A binder to this site had to cover exposed aromatic and aliphatic side chains while accommodating the charged residues around them. The target was an acylneuraminate cytidylyltransferase family protein from Gammaproteobacteria, and the starting design was a helical minibinder of 75 residues. All structures and effects on binding were computed rather than measured.

Target sequence: MATIAIIPARGGSKRLPGKNIKALGGKPLIAWTIEAALHSGCFDRVIVSTDDQAIADVAVAFGAEVPFLRPAELSGDMATSDAVIEHAVNWLEQHEALTIDTVALLQPTSPFRHAEHIKSAVALMQEKQAEGVVSVTASDVRLELCNTLPADHSLAGFINISANAAAKRTQDMRQIYELNGAIYLFKRHIVGQLAQLYAPTSKAFAYVMPLEDSVDIDTARDFAWAEFCLSTKL

Starting binder: MKTDEEKYEEMFGAAYAFIASESEEETARRLERLRRLFEARAEELGISFEEFLKEYGVPIYAAALTAYRREQARR

The predicted pose of the binder on its target:
Amino acid sequence: MATIAIIPARGGSKRLPGKNIKALGGKPLIAWTIEAALHSGCFDRVIVSTDDQAIADVAVAFGAEVPFLRPAELSGDMATSDAVIEHAVNWLEQHEALTIDTVALLQPTSPFRHAEHIKSAVALMQEKQAEGVVSVTASDVRLELCNTLPADHSLAGFINISANAAAKRTQDMRQIYELNGAIYLFKRHIVGQLAQLYAPTSKAFAYVMPLEDSVDIDTARDFAWAEFCLSTKL
Amino acid sequence: MKTDEEKYEEMFGAAYAFIASESEEETARRLERLRRLFEARAEELGISFEEFLKEYGVPIYAAALTAYRREQARR
């Protein structure tokens, strides 16, 4: 029974071309995630799913496996993470007769998610006998002051007065958390139905990451910020 | 002598300006200003820059990013 890491890295980043192999702190962005996965000691296999040969070459150079190139139909803007993960898992089961117990989705855009975070998430999954663990970070959003706005701009029902009254009794427990995209850990049977991690009957648990470890890189400015954070280590 | 609130607002404003940068030249210049403000404040507090960034700098950046995204959504 194998525990595997899947690192999805397509070549077609619109907001920052070549993002996954662009150097951050002297090594390719994707290498941060590959090394975190390898150094965690938690995975029997570390797989990069990519449609891009340059990304594949970098991934192999840093010790990951690229047993296939991602099909073109799963490399567009409309491809879901669920579909990408399902393809990778099915390929390994079919072509290598691999028996998979647990899958980690590790996005290369979270370079500051390190081996210790992965170890902690795996430990949490074991402690809770969980079917999944997903990383979150604290958010300063005040959900009680947020809602959708109808086309007529009415404020009817905008604030949930009953929920706000209940919240006042637990104000010191109102810390909001958001998914930070850094770690998705789940049992094999959840592949193809990742939304079940958040269902009312879910046996998934949150792994809380510090805000400073939750950098997400989408744009050149995000990249510059990440470089700035790394310069403090000199 | 600036108050703690005035120092916070200055750092927040510098982070917001960095996030709002429209060129590589602006990005570099505004990031350097942000660095200087953070370094000065860390020195005043008697803590390392790494410790300052973790405790104060990252939260300031995150708050400024949230404000910037909110302003962009209004356009």
């Amino acid at each position: 029974m194998a525990t595997i890491a899947i690192i999805p890295a397509r070549g077609g980043s619109k907001r920052l071309p070549g993002k996954n192999i662009k150097a951050l702190g002297g090594k390719p962005l994707i290498a941060w995630t590959i090394e975190a996965a390898l150094h965690s000691g938690c995975f029997d296999r570390v797989i990069v799913s990519t449609d891009d040969q340059a990304i594949a070459d970098v991934a192999v150079a840093f010790g990951a496996e690229v047993p296939f190139l991602r099909p073109a139909e799963l490399s567009g803007d409309m491809a879901t993470s669920d579909a990408v993960i399902e393809h990778a898992v099915n390929w390994l089961e079919q072509h290598e007769a691999l028996t998979i117990d647990t899958v980690a989705l590790l996005q290369p855009t979270s370079p500051f998610r390190h081996a210790e975070h992965i170890k902690s998430a795996v430990a949490l999954m074991q402690e809770k006998q969980a079917e999944g663990v997903v990383s979150v970070t604290a958010s300063d959003v005040r959900l009680e002051l947020c809602n959708t706005l109808p086309a007529d701009h009415s404020l009817a029902g905008f604030i949930n007065i009953s929920a706000n009254a209940a919240a006042k009794r637990t104000q010191d427990m109102r810390q909001i958390y958001e998914l930070n995209g850094a770690i998705y850990l789940f049992k094999r049977h959840i592949v193809g139905q990742l939304a079940q991690l958040y269902a009312p009957t879910s046996k998934a648990f949150a792994y809380v990451m510090p805000l400073e470890d939750s950098v997400d890189i989408d744009t050149a400015r995000d990249f510059a910020w990440a470089e700035f954070c790394l310069s403090t280590k000199l | 002598m600036k108050t703690d609130e005035e120092k916070y607002e200055e750092m927040f404003g510098a982070a917001y300006a960095f996030i709002a940068s429209e060129s590589e030249e602006e990005t570099a210049r505004r990031l350097e200003r942000l660095r200087r403000l953070f370094e000065a404040r860390a020195e005043e507090l008697g803590i390392s820059f790494e410790e300052f960034l973790k405790e104060y700098g990252v939260p300031i950046y995150a708050a400024a990013l949230t404000a910037y995204r909110r302003e962009q959504a209004r356009r």

In the starting model, binder residues F18 and Y61 lay against target W225, while binder L31, R35, F38 and F49 gathered around target F228. Binder K54 and V58 met the target at E212, with V58 also reaching L211. Each variant was made from, and compared with, the best design so far, called the incumbent. Edited positions always belonged to the binder.

The first variant combined R to E at position 35 with Y to F at position 61 and was a far poorer predicted binder. R35, on helix 2, had rested on target F228 and hydrogen-bonded to target S231, while Y61, on helix 3, had met target W225. The variant could not be placed reliably, so the effects of reversing the charge and removing the hydroxyl remained unresolved.

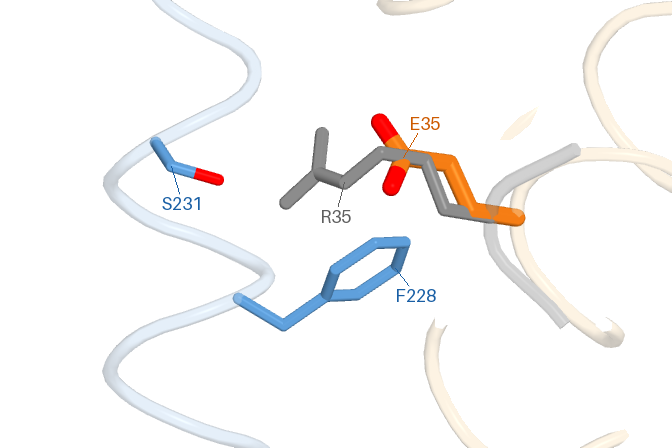
R to E at position 35, with the old side chain gray, the new one orange, and target F228 and S231 blue. Throughout, dashed lines are the polar contacts of just the one model drawn; the discussion ignores those that don't recur across predictions.

R to M at position 35, made alone, gave a poorer predicted binder. Methionine offered a long, nonpolar chain in place of the arginine beside target F228 and S231, but the modelled complex was too uncertain for its contacts to explain the decline.

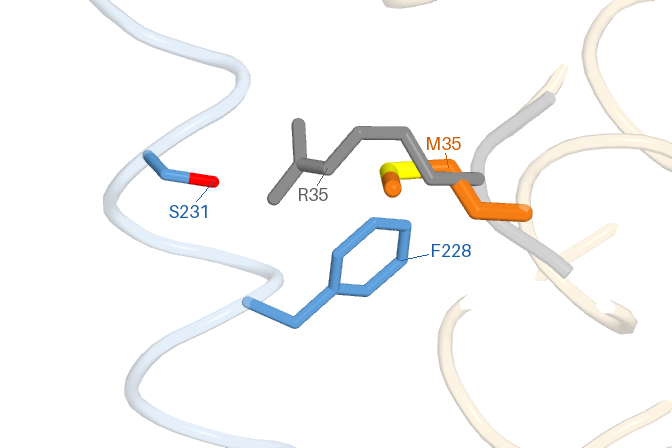
R to M at position 35, beside target F228 and S231.

With S to N at position 21 and F to N at position 38, the design became a far poorer predicted binder. S21 had occupied a loop without consistent target contact, whereas F38, on helix 2, had pressed against target F228. No dependable binding geometry emerged. Replacing a ring with a small amide beside an aromatic surface was the likelier cause, although neither edit was isolated.

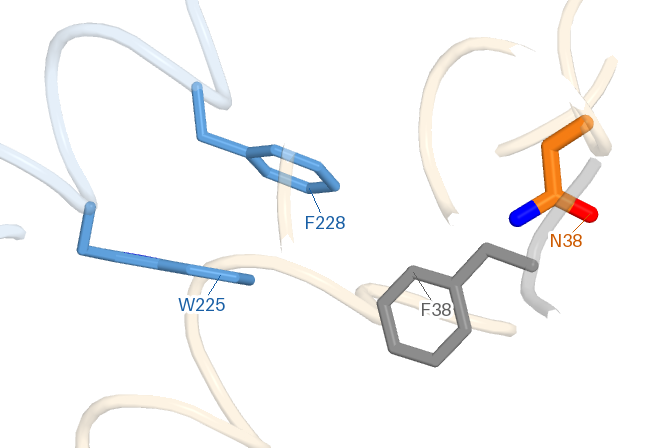
F to N at position 38, superimposed on the earlier design's pose, with target W225 and F228.

I to Q at position 19, paired with K to G at position 54, left predicted binding about the same. Position 19 kept its hydrogen bond to target R221, which came from the backbone. Glycine gave up the salt bridge to target E212 and only grazed that residue. Binder F38 gained contact with target W225 as F18 lost it, and R35 lost its hydrogen bond to target S231. Neither lost polar interaction appeared essential, and the starting design remained the incumbent.

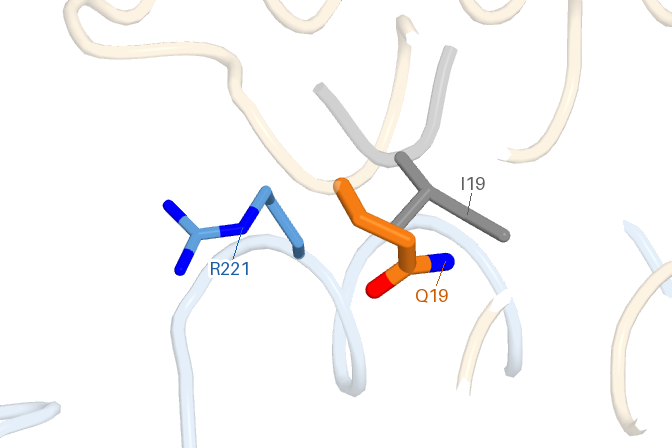
I to Q at position 19, near target R221.

F to Y at position 18 produced a poorer predicted binder. The phenylalanine, on helix 1, had sat against target A224 and W225, and the tyrosine variant had no trustworthy placement. The added hydroxyl may have been hard to accommodate against this nonpolar patch.

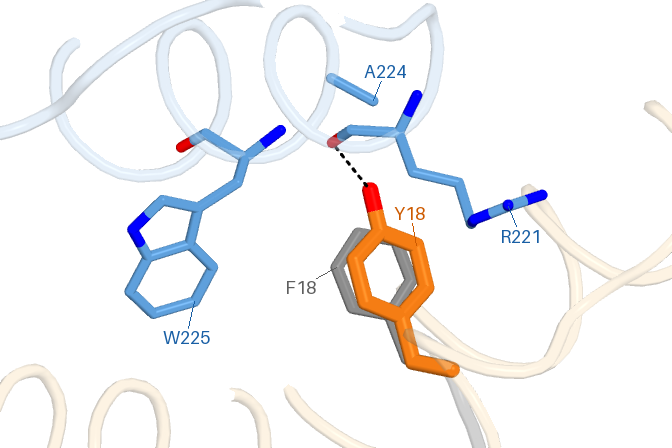
F to Y at position 18, with target R221, A224 and W225.

Changing Y to V at position 61 yielded a comparable predicted binder, which was not retained. Valine still reached target W225, and binder L31 gained contact with the same residue. An aromatic ring therefore seemed unnecessary at position 61.

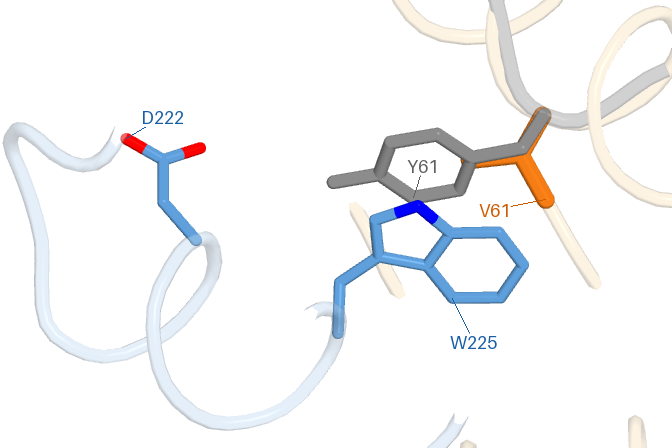
Y to V at position 61, beside target D222 and W225.

The variant with T to I at position 27 was a far better predicted binder. Threonine, on helix 2, had only brushed target A224, whereas isoleucine settled against target A220 and R221. Binder F38 also gained contact with target W225. The larger, nonpolar side chain probably extended the buried surface over the alanine methyl group and the aliphatic stem of the arginine. This variant became the incumbent.

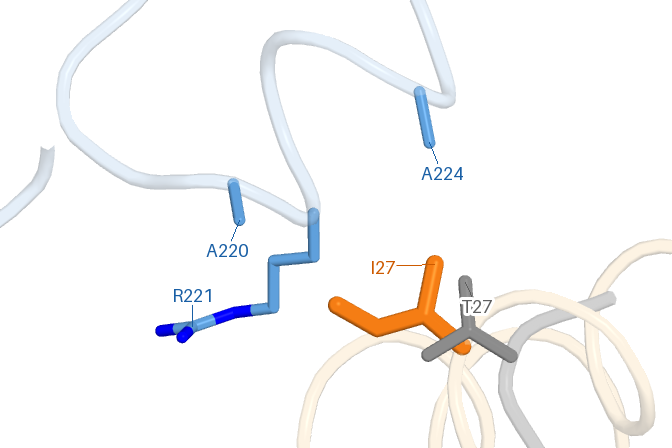
T to I at position 27, with target A220, R221 and A224.

I to N at position 19 made the design a poorer predicted binder. The backbone hydrogen bond to target R221 persisted, and binder S21 gained one to the same residue, so the contacts did not account for the result. Asparagine's low helix propensity, compared with isoleucine or glutamine, may have unsettled the end of helix 1.

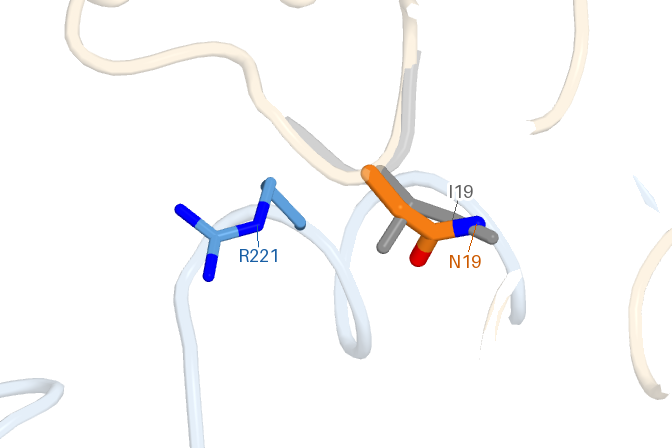
I to N at position 19, near target R221.

Combining R to S at position 35 with E to Y at position 50 made little difference to predicted binding, and the incumbent stood. Serine still touched target F228. On helix 3, tyrosine leaned on target K233, where glutamate had only skimmed T232 and K233. Arginine was thus replaceable at position 35 in this background, although the edits could have offset each other.

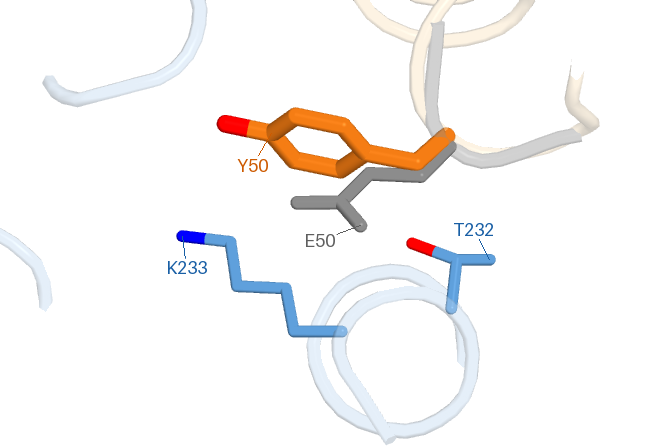
E to Y at position 50, beside target T232 and K233.

E to I at position 50 gave neither a better nor a poorer predicted binder and was not kept. Isoleucine made fuller contact with target T232 and K233, but binder L53 lost its contact with target C229. The gain at the rim may have been cancelled by the loss further in.

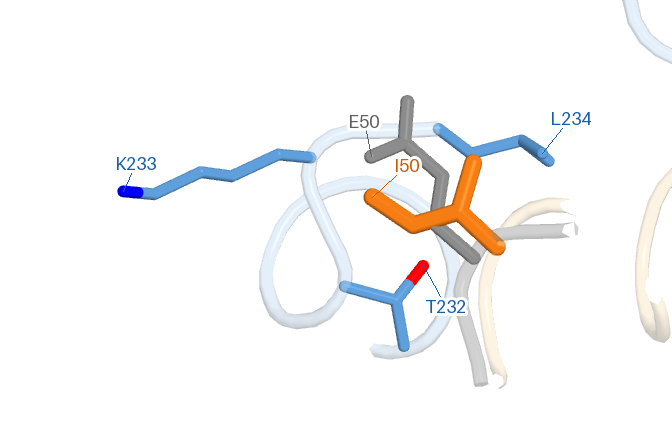
E to I at position 50, with target T232, K233 and L234.

Y to R at position 8, together with R to D at position 69, produced a better predicted binder. These positions, on helices 1 and 3, had no persistent target contact before or after, leaving the gain unexplained by the interface. An indirect effect of charge distribution or of the binder's own fold was possible, but neither edit could be credited separately. Both were carried forward.

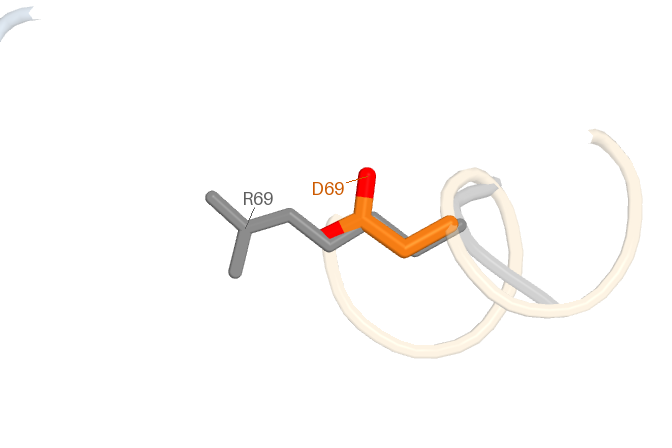
R to D at position 69, with no target residue near enough to be drawn.

After F to L at position 49, the design was a better predicted binder and became the incumbent. Leucine, on helix 3, preserved the contacts with target F228 and T232, and the neighbouring binder residue E50 now lay against target T232 and K233. A smaller, more flexible hydrophobic side chain plausibly let this end of the helix sit more snugly.

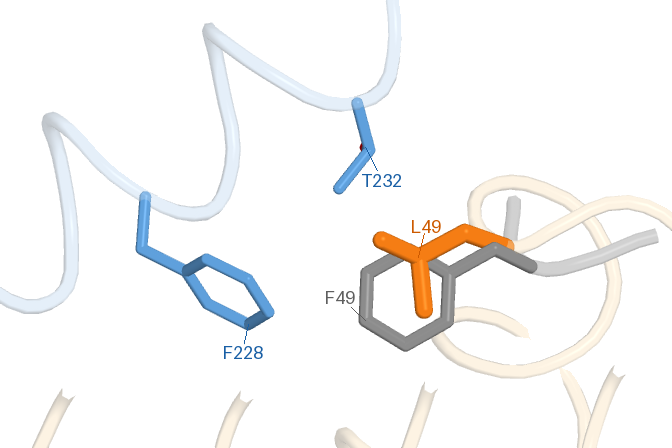
F to L at position 49, beside target F228 and T232.

A variant carrying F to H at position 38 and V to A at position 58 was a poorer predicted binder. Histidine kept target F228 but lost W225, and alanine kept target E212 but lost L211. Binder L53 also parted from target F228, although L34 picked up target W225. Both edits reduced nonpolar coverage, and either could have been responsible.

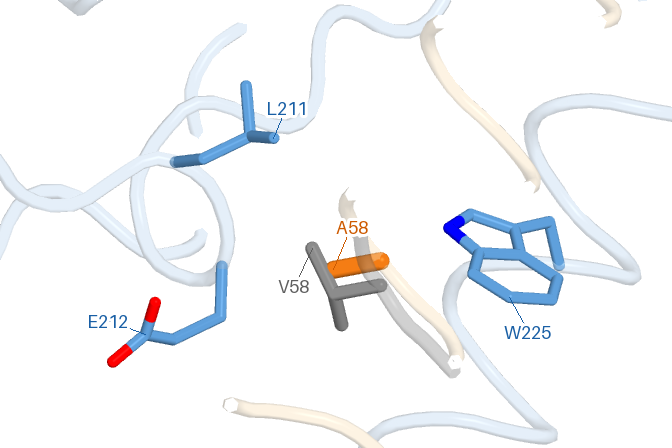
V to A at position 58, with target L211, E212 and W225.

F to A at position 18 and P to I at position 59 together gave a far poorer predicted binder. In the incumbent, F18 lay against target R221 and W225, and alanine held neither contact. Position 59 remained marginal to target L211. Binder F38, E50 and L53 lost target W225, T232 and F228, respectively, while L31 gained W225. Removal of the ring was the more direct explanation, but replacing proline could also have reshaped helix 3.

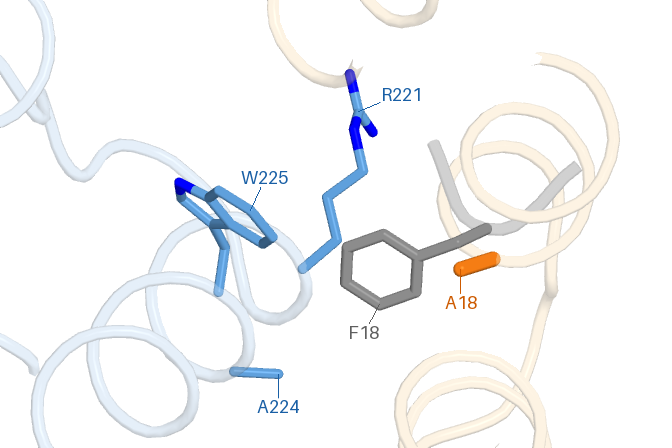
F to A at position 18, with target R221, A224 and W225.

Pairing F to W at position 18 with L to I at position 49 resulted in a far poorer predicted binder. Tryptophan met target A224 and W225 in place of R221 and W225, and isoleucine retained target T232 but not F228. Binder I27 lost target A220, and E50 lost target T232. The bulkier ring may have displaced the binder, or the beta-branched isoleucine may have fitted less well than leucine.

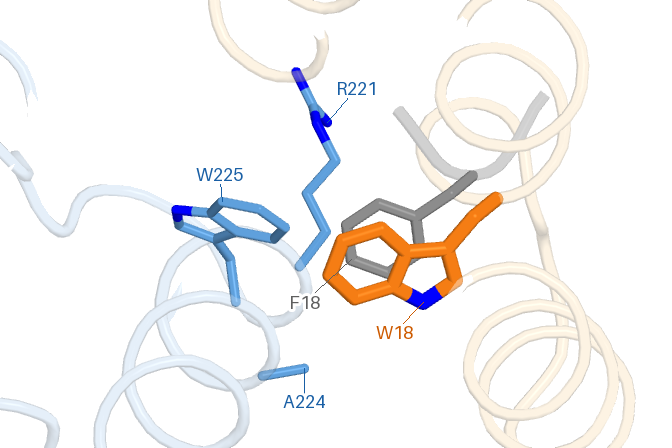
F to W at position 18, with target R221, A224 and W225.

With Y to H at position 61, predicted binding was essentially unchanged and the incumbent was retained. Histidine lay against target W225 as tyrosine had, consistent with the tolerance seen earlier for valine.

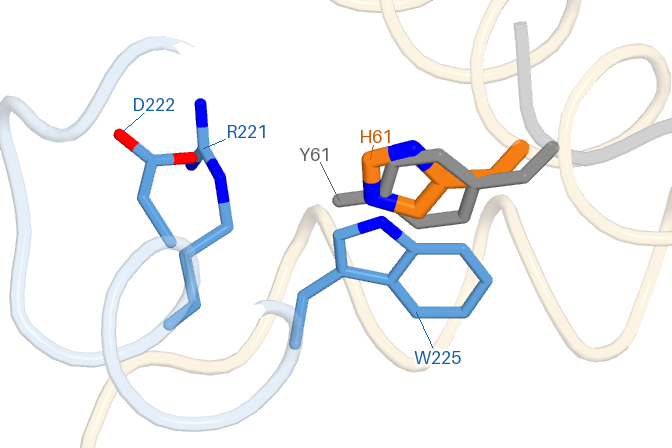
Y to H at position 61, near target R221, D222 and W225.

The best design overall carried Y to R at position 8, T to I at position 27, F to L at position 49 and R to D at position 69. It was a far better predicted binder than the start, and its interface was modelled with confidence.

Final binder: MKTDEEKREEMFGAAYAFIASESEEEIARRLERLRRLFEARAEELGISLEEFLKEYGVPIYAAALTAYDREQARR

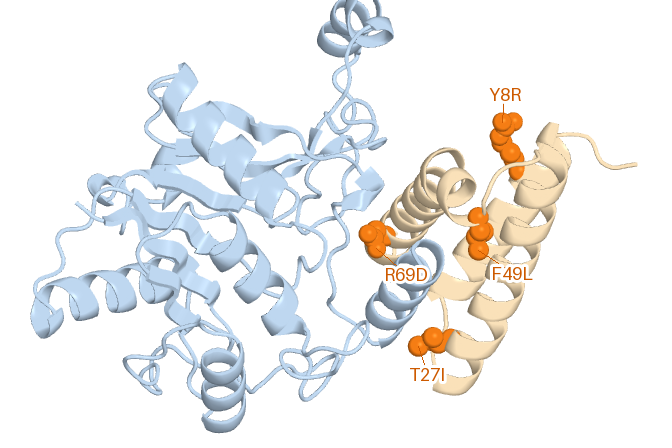
The final complex, with the target pale blue, the binder pale orange and side chains differing from the start as orange spheres.

The predictions favored well-fitted nonpolar coverage of the target helix bearing W225 and F228, supplied by binder F18, L31, F38 and L53, with V58 and A62 reaching target L211. At one end of that helix, position 27 did much better with isoleucine than threonine against target A220 and R221. Toward the other, position 49 did better with leucine than phenylalanine against target F228 and T232, suggesting that fit mattered more than bulk. Positions 50 and 61 accepted varied side chains, the salt bridge to target E212 seemed dispensable, and the binder pair R8 and D69 was favored without direct contact.

The predictions argued for keeping phenylalanine at position 18, where every replacement accompanied a decline, although only tyrosine was tested alone. They also disfavored asparagine at position 19 and methionine at position 35. On the weaker evidence of paired edits, they cautioned against glutamate at position 35, polar side chains at position 38, isoleucine at position 49 and alanine at position 58.